The starting design is an antibody Fv that sits against a largely helical patch of its target, a DUF2004 domain-containing protein from Acinetobacter. All structures and binding effects described here are computed, not measured.

Target sequence: MNNTEQMQRLEQKARAAILSAYQRSADENQVRLYAEHHLEELESDYWLKNLGTATPQPLQVLTVLELSPHLDWTLEQDKNYRIDFTLPEEVTQYVLCVELDRDESLVGISMES

Starting design: VH: QVQLQQSGPRLVRPSQTLSLTCAISGDSVTQLLIAWSWIRQSPSRGLEWLGRTYWYGKWQDDYAVSVKSRITVNPDTSRNQFTLQLNSVTPEDTALYYCARLPLVYTDDDTFFDYWGQGTLVTVSS VL: QSALTQPASVSGSPGQSITISCTGTSSDVDEIDYLSWYQQHPDKAPKVLLYEVNKRPSGVSSRFSGSKSGNTASLTISGLQAEDQADYHCSSNDVLYPAVFGGGTKLTVL

Predicted starting complex, target first:
Amino acid sequence: MNNTEQMQRLEQKARAAILSAYQRSADENQVRLYAEHHLEELESDYWLKNLGTATPQPLQVLTVLELSPHLDWTLEQDKNYRIDFTLPEEVTQYVLCVELDRDESLVGISMES
Amino acid sequence: QVQLQQSGPRLVRPSQTLSLTCAISGDSVTQLLIAWSWIRQSPSRGLEWLGRTYWYGKWQDDYAVSVKSRITVNPDTSRNQFTLQLNSVTPEDTALYYCARLPLVYTDDDTFFDYWGQGTLVTVSS
Amino acid sequence: QSALTQPASVSGSPGQSITISCTGTSSDVDEIDYLSWYQQHPDKAPKVLLYEVNKRPSGVSSRFSGSKSGNTASLTISGLQAEDQADYHCSSNDVLYPAVFGGGTKLTVL
């Protein structure tokens, strides 16, 4: 029950981590991959509805990410937090998974199915 | 041209709430990934970052640990401004307060405080 | 505690070069990768000189340059001029980490 404040803090940290990872020049940038993949796969009407533009930039895709409806906050004491994000209206099987350690520091971000 | 215009009282009594407003022209407070920030300056502590708010699909806030229990930074989209509220002030909160704009995304290579308000000297005294 | 340490003051004569240091005190060495330098004249807001350690915005003189070594960033002012007399602040900012300012360095031009 008192996990609500912790979950909100973890979500905020995970969203900040996604933004930080987006701007880094890594060869295998999972955040950019997630955005670019869905720009190629989803119809322009989806983007017009959710972003107000039929041709969004990849960074704009990140603004509509929402917590996965299947996210399970049940964690053992020695396990990392895994915070899954997805796109509205269940249009994709893929999540963007942010992994934080028990000190709430970024471990990694991955596009997962 | 972006301009930041500050307003608010210059004298606040101890234990009261300090409230300042920063009005924005030439940009929108809802601009994606722009950190609307408050910074203060005093002889004893120099420049001190206090906190920020920014739009990233939802409003996000970050506050300095030293003031986190007392501070709120709020966007006001209808008036295109943002505010600082600092509760339970003491004379140690006497400072010159600035609002400032910081783009957060490095894809433009311009991630620094690029526009500052004119500054508001706030005195906390009985 | 994240903090940036600067010398309180430095001085130099016109035409000389001076260097102002800014050292991170946290265990996070990456803190200074996004370090900026600001110049502040009396009664004015700070103005950016450098960002990302060594990048110079349009309109800033090439007399201002930056570098880093380990956990220390340096601002170098070459060809020192009277109008360079000001306070100089380093700052680190990142979307993950709240912005931090150094204590400031007063530069006196003799």

Binder residues carry the prefix H: for the heavy chain or L: for the light chain, and target residues have no prefix. Numbering is sequential along each chain.

In CDR-H1, H:Leu32 rests on Leu59 and Thr63, and H:Leu33 on Leu19 and Leu59. In CDR-H2, H:Tyr56 covers Arg15, Leu19, Leu62 and Thr63, H:Lys58 forms a salt bridge with Glu11 close to the like-charged Arg15, and the backbone of H:Asp61 hydrogen-bonds to Gln12. H:Val105 in CDR-H3 meets Leu19 and Leu59. From CDR-L3, L:Val95 touches Leu19, while L:Leu96 lies along Ala16, Ala17 and Ser20. Each design is made from and compared with the parent, meaning the best design so far.

The first design combines H:Tyr54Ile and H:Tyr56Trp in CDR-H2. H:Tyr54 has no steady target contact, whereas H:Tyr56 packs into the patch around Leu19. The pair is expected to reduce affinity. The complex cannot be modelled reliably, so the new contacts are unknown. The larger indole may fit poorly, or the loop may need the ring of H:Tyr54.

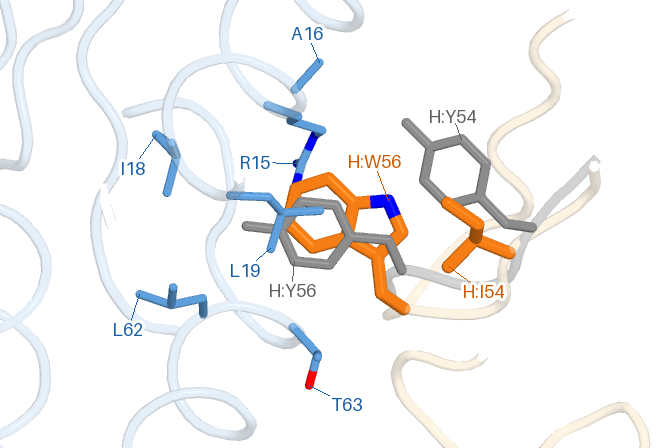
H:Tyr54Ile and H:Tyr56Trp near Arg15, Leu19, Leu62 and Thr63, with old side chains gray, new ones orange and target residues blue. These views use one predicted model apiece and draw its polar contacts as dashes; a bond that most other predictions lack is treated as absent in the text.

H:Gln60Asn shortens a CDR-H2 side chain that only grazes Gln12. This edit is expected to reduce affinity. No dependable pose emerges, and the faint original contact does not explain why one methylene should matter.

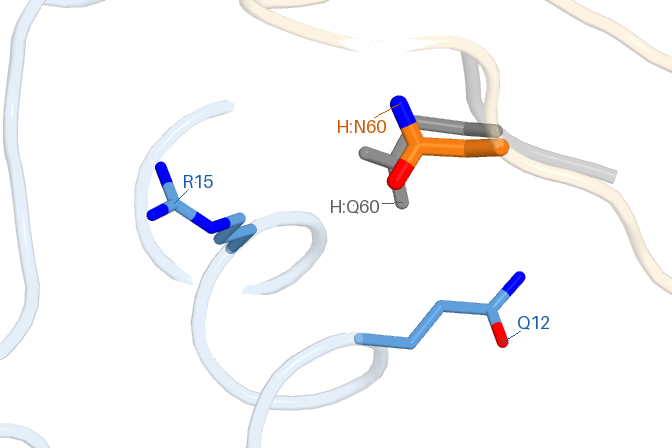
H:Gln60Asn beside Gln12 and Arg15.

In CDR-H1, H:Leu32Pro replaces the leucine resting on Leu59 and Thr63. Predicted affinity is essentially unchanged, and the parent stays. Proline keeps only Thr63, which H:Leu33 now also reaches, while H:Tyr56 gives up Leu62 and gains a hydrogen bond to the Arg15 backbone. These small gains and losses plausibly cancel.

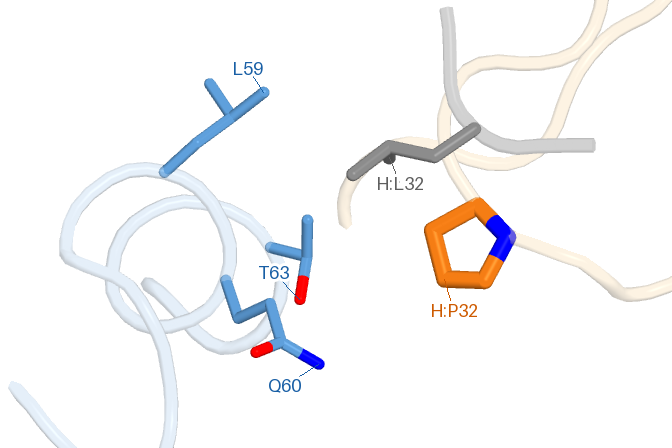
H:Leu32Pro with Leu59, Gln60 and Thr63.

H:Tyr56Leu exchanges the ring covering Arg15, Leu19, Leu62 and Thr63 for an aliphatic side chain, and H:Tyr106Trp enlarges a CDR-H3 residue with no steady target contact. Together they are expected to reduce affinity greatly. The binder's placement becomes uncertain. Losing the broad aromatic surface of H:Tyr56 is a plausible cause, although the tryptophan could also disturb its own loop.

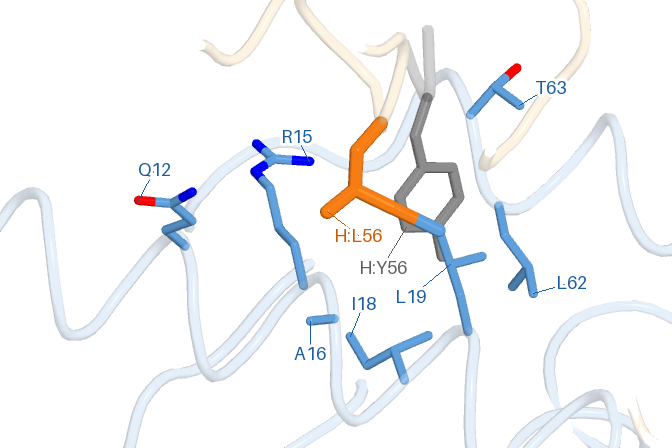
H:Tyr56Leu among Arg15, Leu19, Leu62 and Thr63.

L:Tyr34Phe removes the hydroxyl from a CDR-L1 ring that just brushes Arg24. The edit is expected to enhance affinity, and this design becomes the parent. The phenylalanine packs against Gln23 and Arg24, and polar contacts form around it: L:Asp33 pairs with Arg24, L:Asp94 hydrogen-bonds to Ser20, and the H:Leu104 backbone bonds to Gln23. Elsewhere, H:Lys58 loses both its Glu11 salt bridge and its proximity to Arg15. Without a hydroxyl to accommodate, the ring probably settles closer and brings its neighbours within reach.

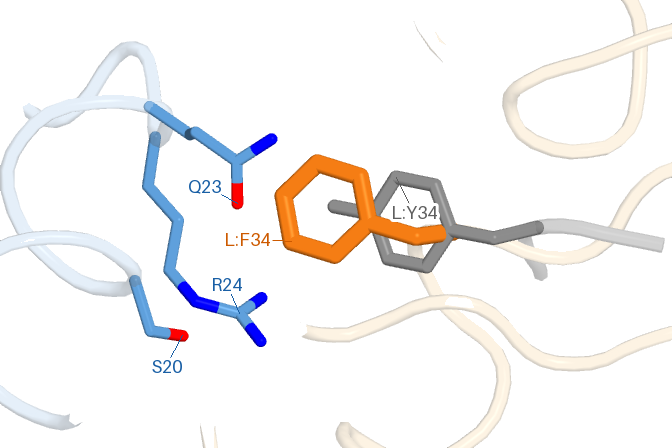
L:Tyr34Phe beside Ser20, Gln23 and Arg24.

H:Leu33Val shortens the CDR-H1 residue that touches Leu19 and Leu59. It is expected to enhance affinity and is carried forward. Valine keeps Leu19 and releases Leu59, with no new contact elsewhere, so the contacts alone do not explain the gain. A compact, beta-branched side chain may fit here with less strain.

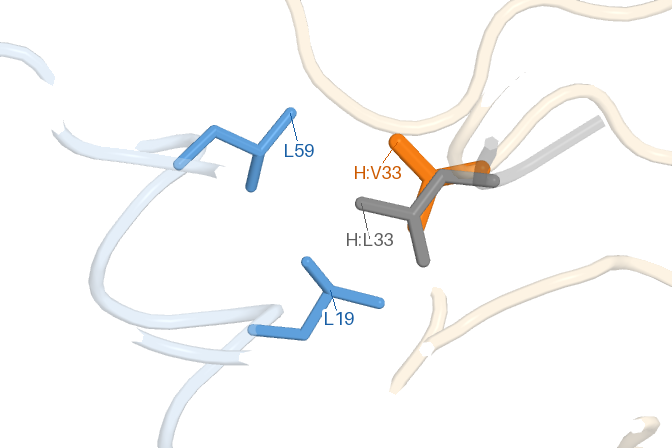
H:Leu33Val with Leu19 and Leu59.

At the same position, H:Val33Trp puts an indole where valine touches only Leu19. The expected result is reduced affinity. Tryptophan reaches Leu19, Leu59 and Thr63, and CDR-H3 gains some packing, but H:Leu32 loses Leu59 and H:Tyr56 loses Leu19 and Leu62. The large ring appears to win its contacts by displacing better-placed neighbours.

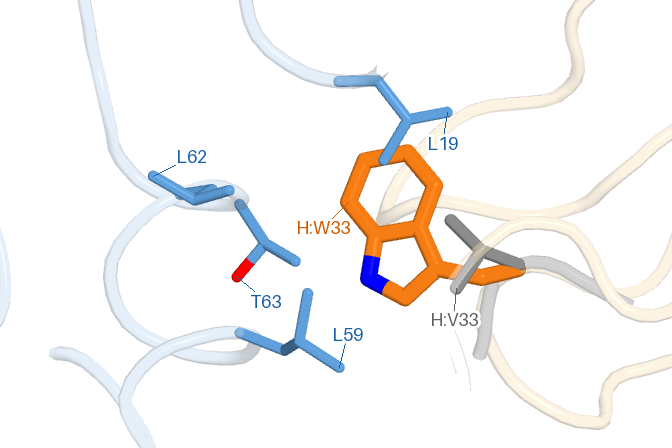
H:Val33Trp among Leu19, Leu59, Leu62 and Thr63.

L:Asp30Tyr changes a CDR-L1 residue whose backbone hydrogen-bonds to Arg24. Affinity is expected to stay about level, so the edit is not kept. The tyrosine finds no lasting contact, and L:Glu31 replaces L:Asp33 as a salt-bridge partner of Arg24. This acidic loop seems able to satisfy the arginine in more than one way.

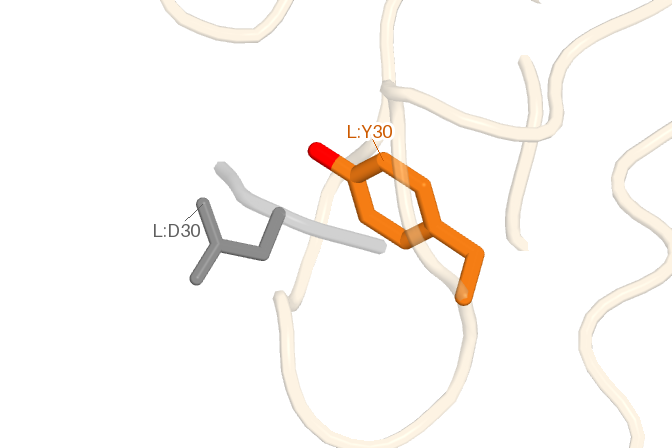
L:Asp30Tyr, with the old binder laid onto the new pose and no target residue near enough to draw.

In CDR-L3, L:Val95Asn places an amide where valine packs against Leu19 and Ser20. This design is expected to reduce affinity. Asparagine only skims Gln23, and the links from L:Asp33 to Arg24, L:Asp94 to Ser20 and H:Tyr56 to Arg15 disappear. A polar group is a poor partner for Leu19, and the valine probably also steadies the surrounding contacts.

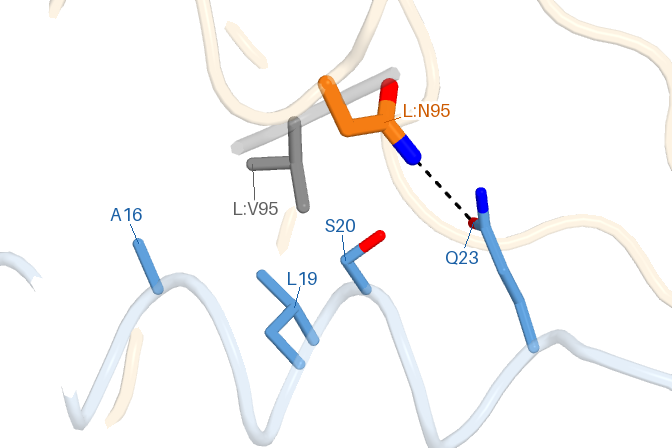
L:Val95Asn near Ala16, Leu19, Ser20 and Gln23.

L:Phe34Arg and L:Leu96Met come together. In the parent, the phenylalanine lies on Gln23 and Arg24, and the leucine on Lys13, Ala16, Ala17 and Leu106. Little change in affinity is predicted, and the parent stands. The new arginine sits near the like-charged Arg24, which loses its salt bridge to L:Asp33. Methionine covers Ala16, Ala17, Ser20 and Leu106, and L:Val95 gains Ala16. This packing might offset the charge repulsion, but neither edit is tested alone.

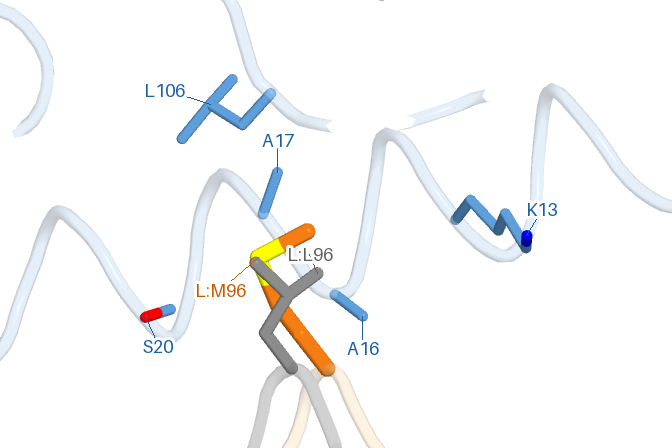
L:Leu96Met with Lys13, Ala16, Ala17, Ser20 and Leu106.

H:Lys58Arg and L:Asp94Glu each preserve a charge while extending its reach. The lysine has no steady contact in the parent, and the aspartate bonds to Ser20 and Arg24. The pair is expected to enhance affinity, and both edits pass into the new parent. Arginine forms a salt bridge with Glu11 and packs against Arg15 despite their shared charge, as flat guanidinium groups can. Glutamate retains the Ser20 hydrogen bond and Arg24 salt bridge. The added contacts belong to H:Arg58, but improved geometry at L:Glu94 could contribute too.

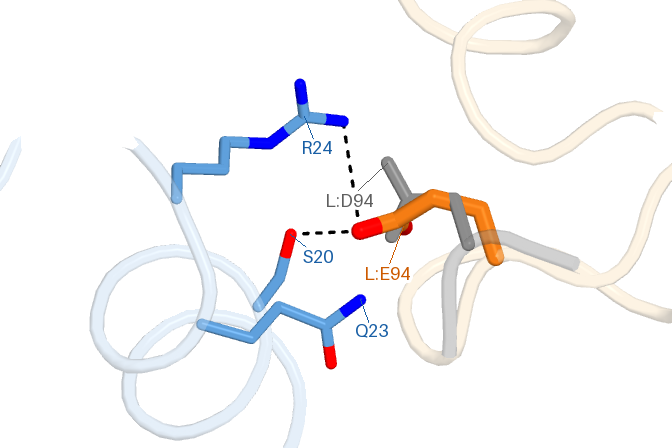
L:Asp94Glu beside Ser20, Gln23 and Arg24.

H:Leu32Pro and H:Val33Leu alter adjacent CDR-H1 residues, the first touching Leu59 and Thr63 and the second Leu19. A large reduction in affinity is expected. Proline holds only Thr63, while leucine spreads over Leu19, Leu59 and Thr63. Farther away, H:Gln60 gains Gln12, but H:Arg58 leaves Arg15 and L:Leu96 leaves Leu106. Because the proline was neutral earlier, undoing the favourable valine probably accounts for part of the loss, though proline may also suit this parent less well.

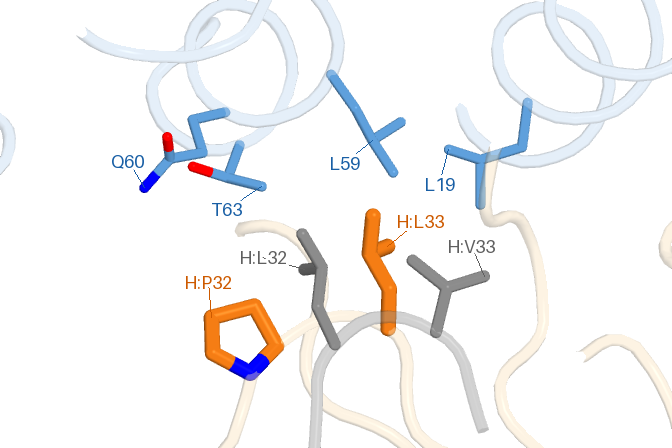
H:Leu32Pro and H:Val33Leu with Leu19, Leu59, Gln60 and Thr63.

H:Tyr56Leu is now paired with L:Tyr97Lys in CDR-L3. H:Tyr56 still spans Arg15, Leu19, Leu62 and Thr63, while L:Tyr97 has no persistent target contact. The combination is expected to reduce affinity. Leucine retains only Leu19, and the lysine finds no partner. H:Tyr54 and H:Leu104 pick up Leu19 and H:Gln60 bonds to the Gln12 backbone, but L:Glu94 loses Ser20 and L:Leu96 loses Leu106. Leucine seems too small to replace the ring, although an indirect effect of the lysine remains possible.

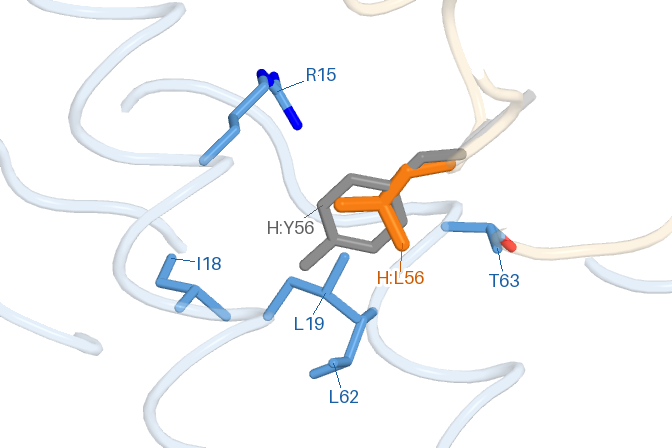
H:Tyr56Leu near Arg15, Ile18, Leu19, Leu62 and Thr63.

H:Gly57Gln adds a side chain to a CDR-H2 position in marginal contact with Thr63. It is expected to reduce affinity sharply. The glutamine packs on Thr63 and hydrogen-bonds to Arg15 and the backbones of Thr63 and Leu65, and H:Tyr56 gains a bond to the Leu62 backbone. However, the contacts of H:Asp61 with Gln12 and L:Leu96 with Leu106 vanish, as does the packing of H:Arg58 on Arg15. Glycine may permit a loop shape or close approach worth more than the added hydrogen bonds.

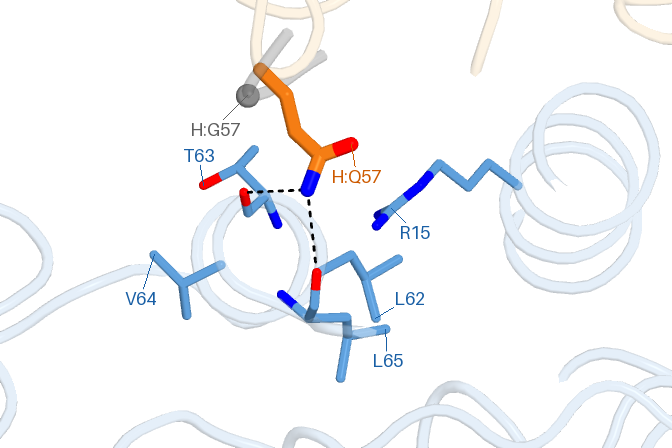
H:Gly57Gln with Arg15, Leu62, Thr63, Val64 and Leu65.

H:Tyr54Val and L:Phe34Ser swap two rings for small side chains. The tyrosine lightly touches Ala16 and Leu19, and the phenylalanine rests on Gln23 and Arg24. Affinity is expected to be much reduced, and the binder can no longer be placed with confidence. Serine presumably cannot supply the phenylalanine's packing, and H:Tyr54 may support its loop, but the two effects cannot be separated.

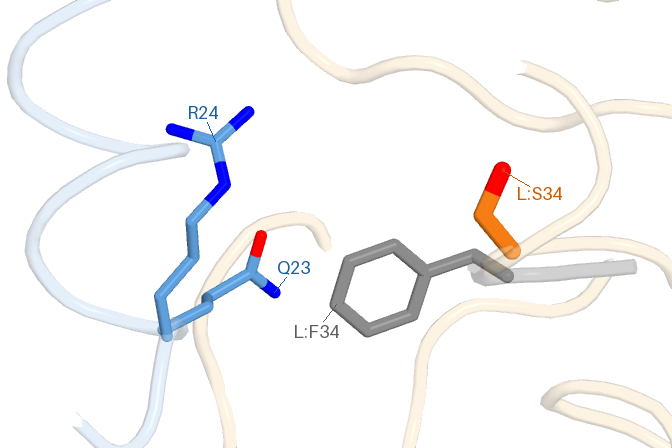
L:Phe34Ser beside Gln23 and Arg24.

L:Glu94Asn puts a shorter, neutral amide in place of the carboxylate that bonds to Ser20 and Arg24. This edit is expected to reduce affinity. Asparagine holds neither partner, and packing is also lost between H:Arg58 and Arg15 and between L:Leu96 and Leu106. Since the similarly sized aspartate makes both bonds, the missing charge is a likelier cause than the shorter reach.

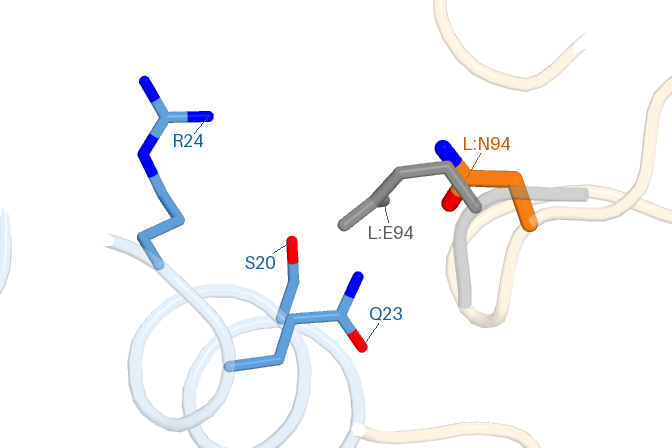
L:Glu94Asn near Ser20, Gln23 and Arg24.

H:Gln60Ala trims a side chain in glancing contact with Gln12 and Arg15. No appreciable change in affinity is expected, and the parent is retained. Alanine makes no steady contact, while H:Tyr54 settles onto Leu19. The glutamine thus appears dispensable, and the earlier loss with asparagine may reflect that residue's own conformational preferences or the different parent.

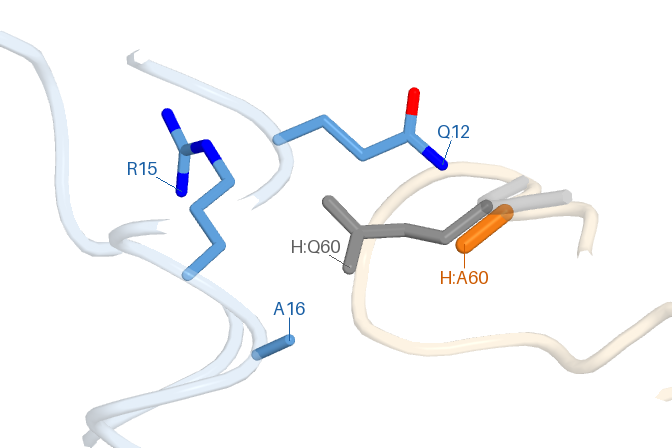
H:Gln60Ala with Gln12, Arg15 and Ala16.

The best design overall carries H:Leu33Val, H:Lys58Arg, L:Tyr34Phe and L:Asp94Glu. Together these conservative edits are expected to enhance affinity greatly over the starting design, and the interface is modelled with confidence.

Final design: VH: QVQLQQSGPRLVRPSQTLSLTCAISGDSVTQLVIAWSWIRQSPSRGLEWLGRTYWYGRWQDDYAVSVKSRITVNPDTSRNQFTLQLNSVTPEDTALYYCARLPLVYTDDDTFFDYWGQGTLVTVSS VL: QSALTQPASVSGSPGQSITISCTGTSSDVDEIDFLSWYQQHPDKAPKVLLYEVNKRPSGVSSRFSGSKSGNTASLTISGLQAEDQADYHCSSNEVLYPAVFGGGTKLTVL

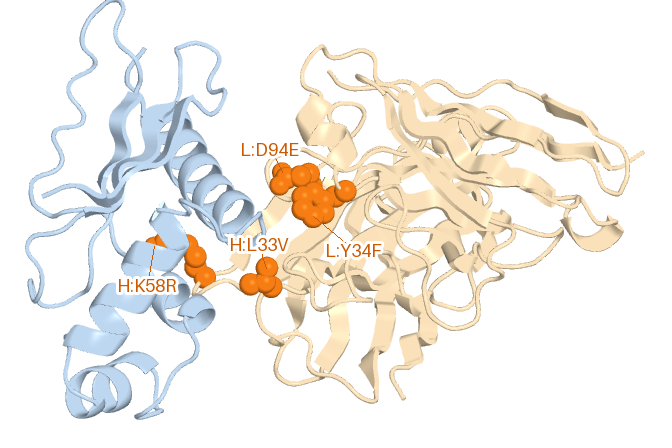
The whole final complex, with the target pale blue, the binder pale orange and the side chains that differ from the start as orange spheres.

Against this target, the predictions favor a snug hydrophobic centre around Leu19, with charged partners at either side. The centre is carried by tyrosine at H:56 and compact valines at H:33, H:105 and L:95. H:Leu32 extends it over Leu59 and Thr63, and an aliphatic side chain at L:96 covers Ala16, Ala17 and Leu106. On one side, Ser20, Gln23 and Arg24 are best served by phenylalanine at L:34 and a carboxylate at L:94. On the other, the favoured design sets arginine at H:58 against Glu11 and Arg15, keeps glycine at H:57 and preserves the backbone bond from H:Asp61 to Gln12.

The predictions argue against bulk at H:33, glutamine at H:57, a polar amide at L:95 and loss of the charge at L:94. Replacing H:Tyr54 or H:Tyr56 also looks risky, although that evidence comes only from paired edits. L:30 accepts tyrosine, and H:60 accepts alanine but fares worse with asparagine. Overall, predicted affinity benefits from small adjustments that preserve the surrounding fit, and it can fall when a larger side chain adds contacts at its neighbours' expense.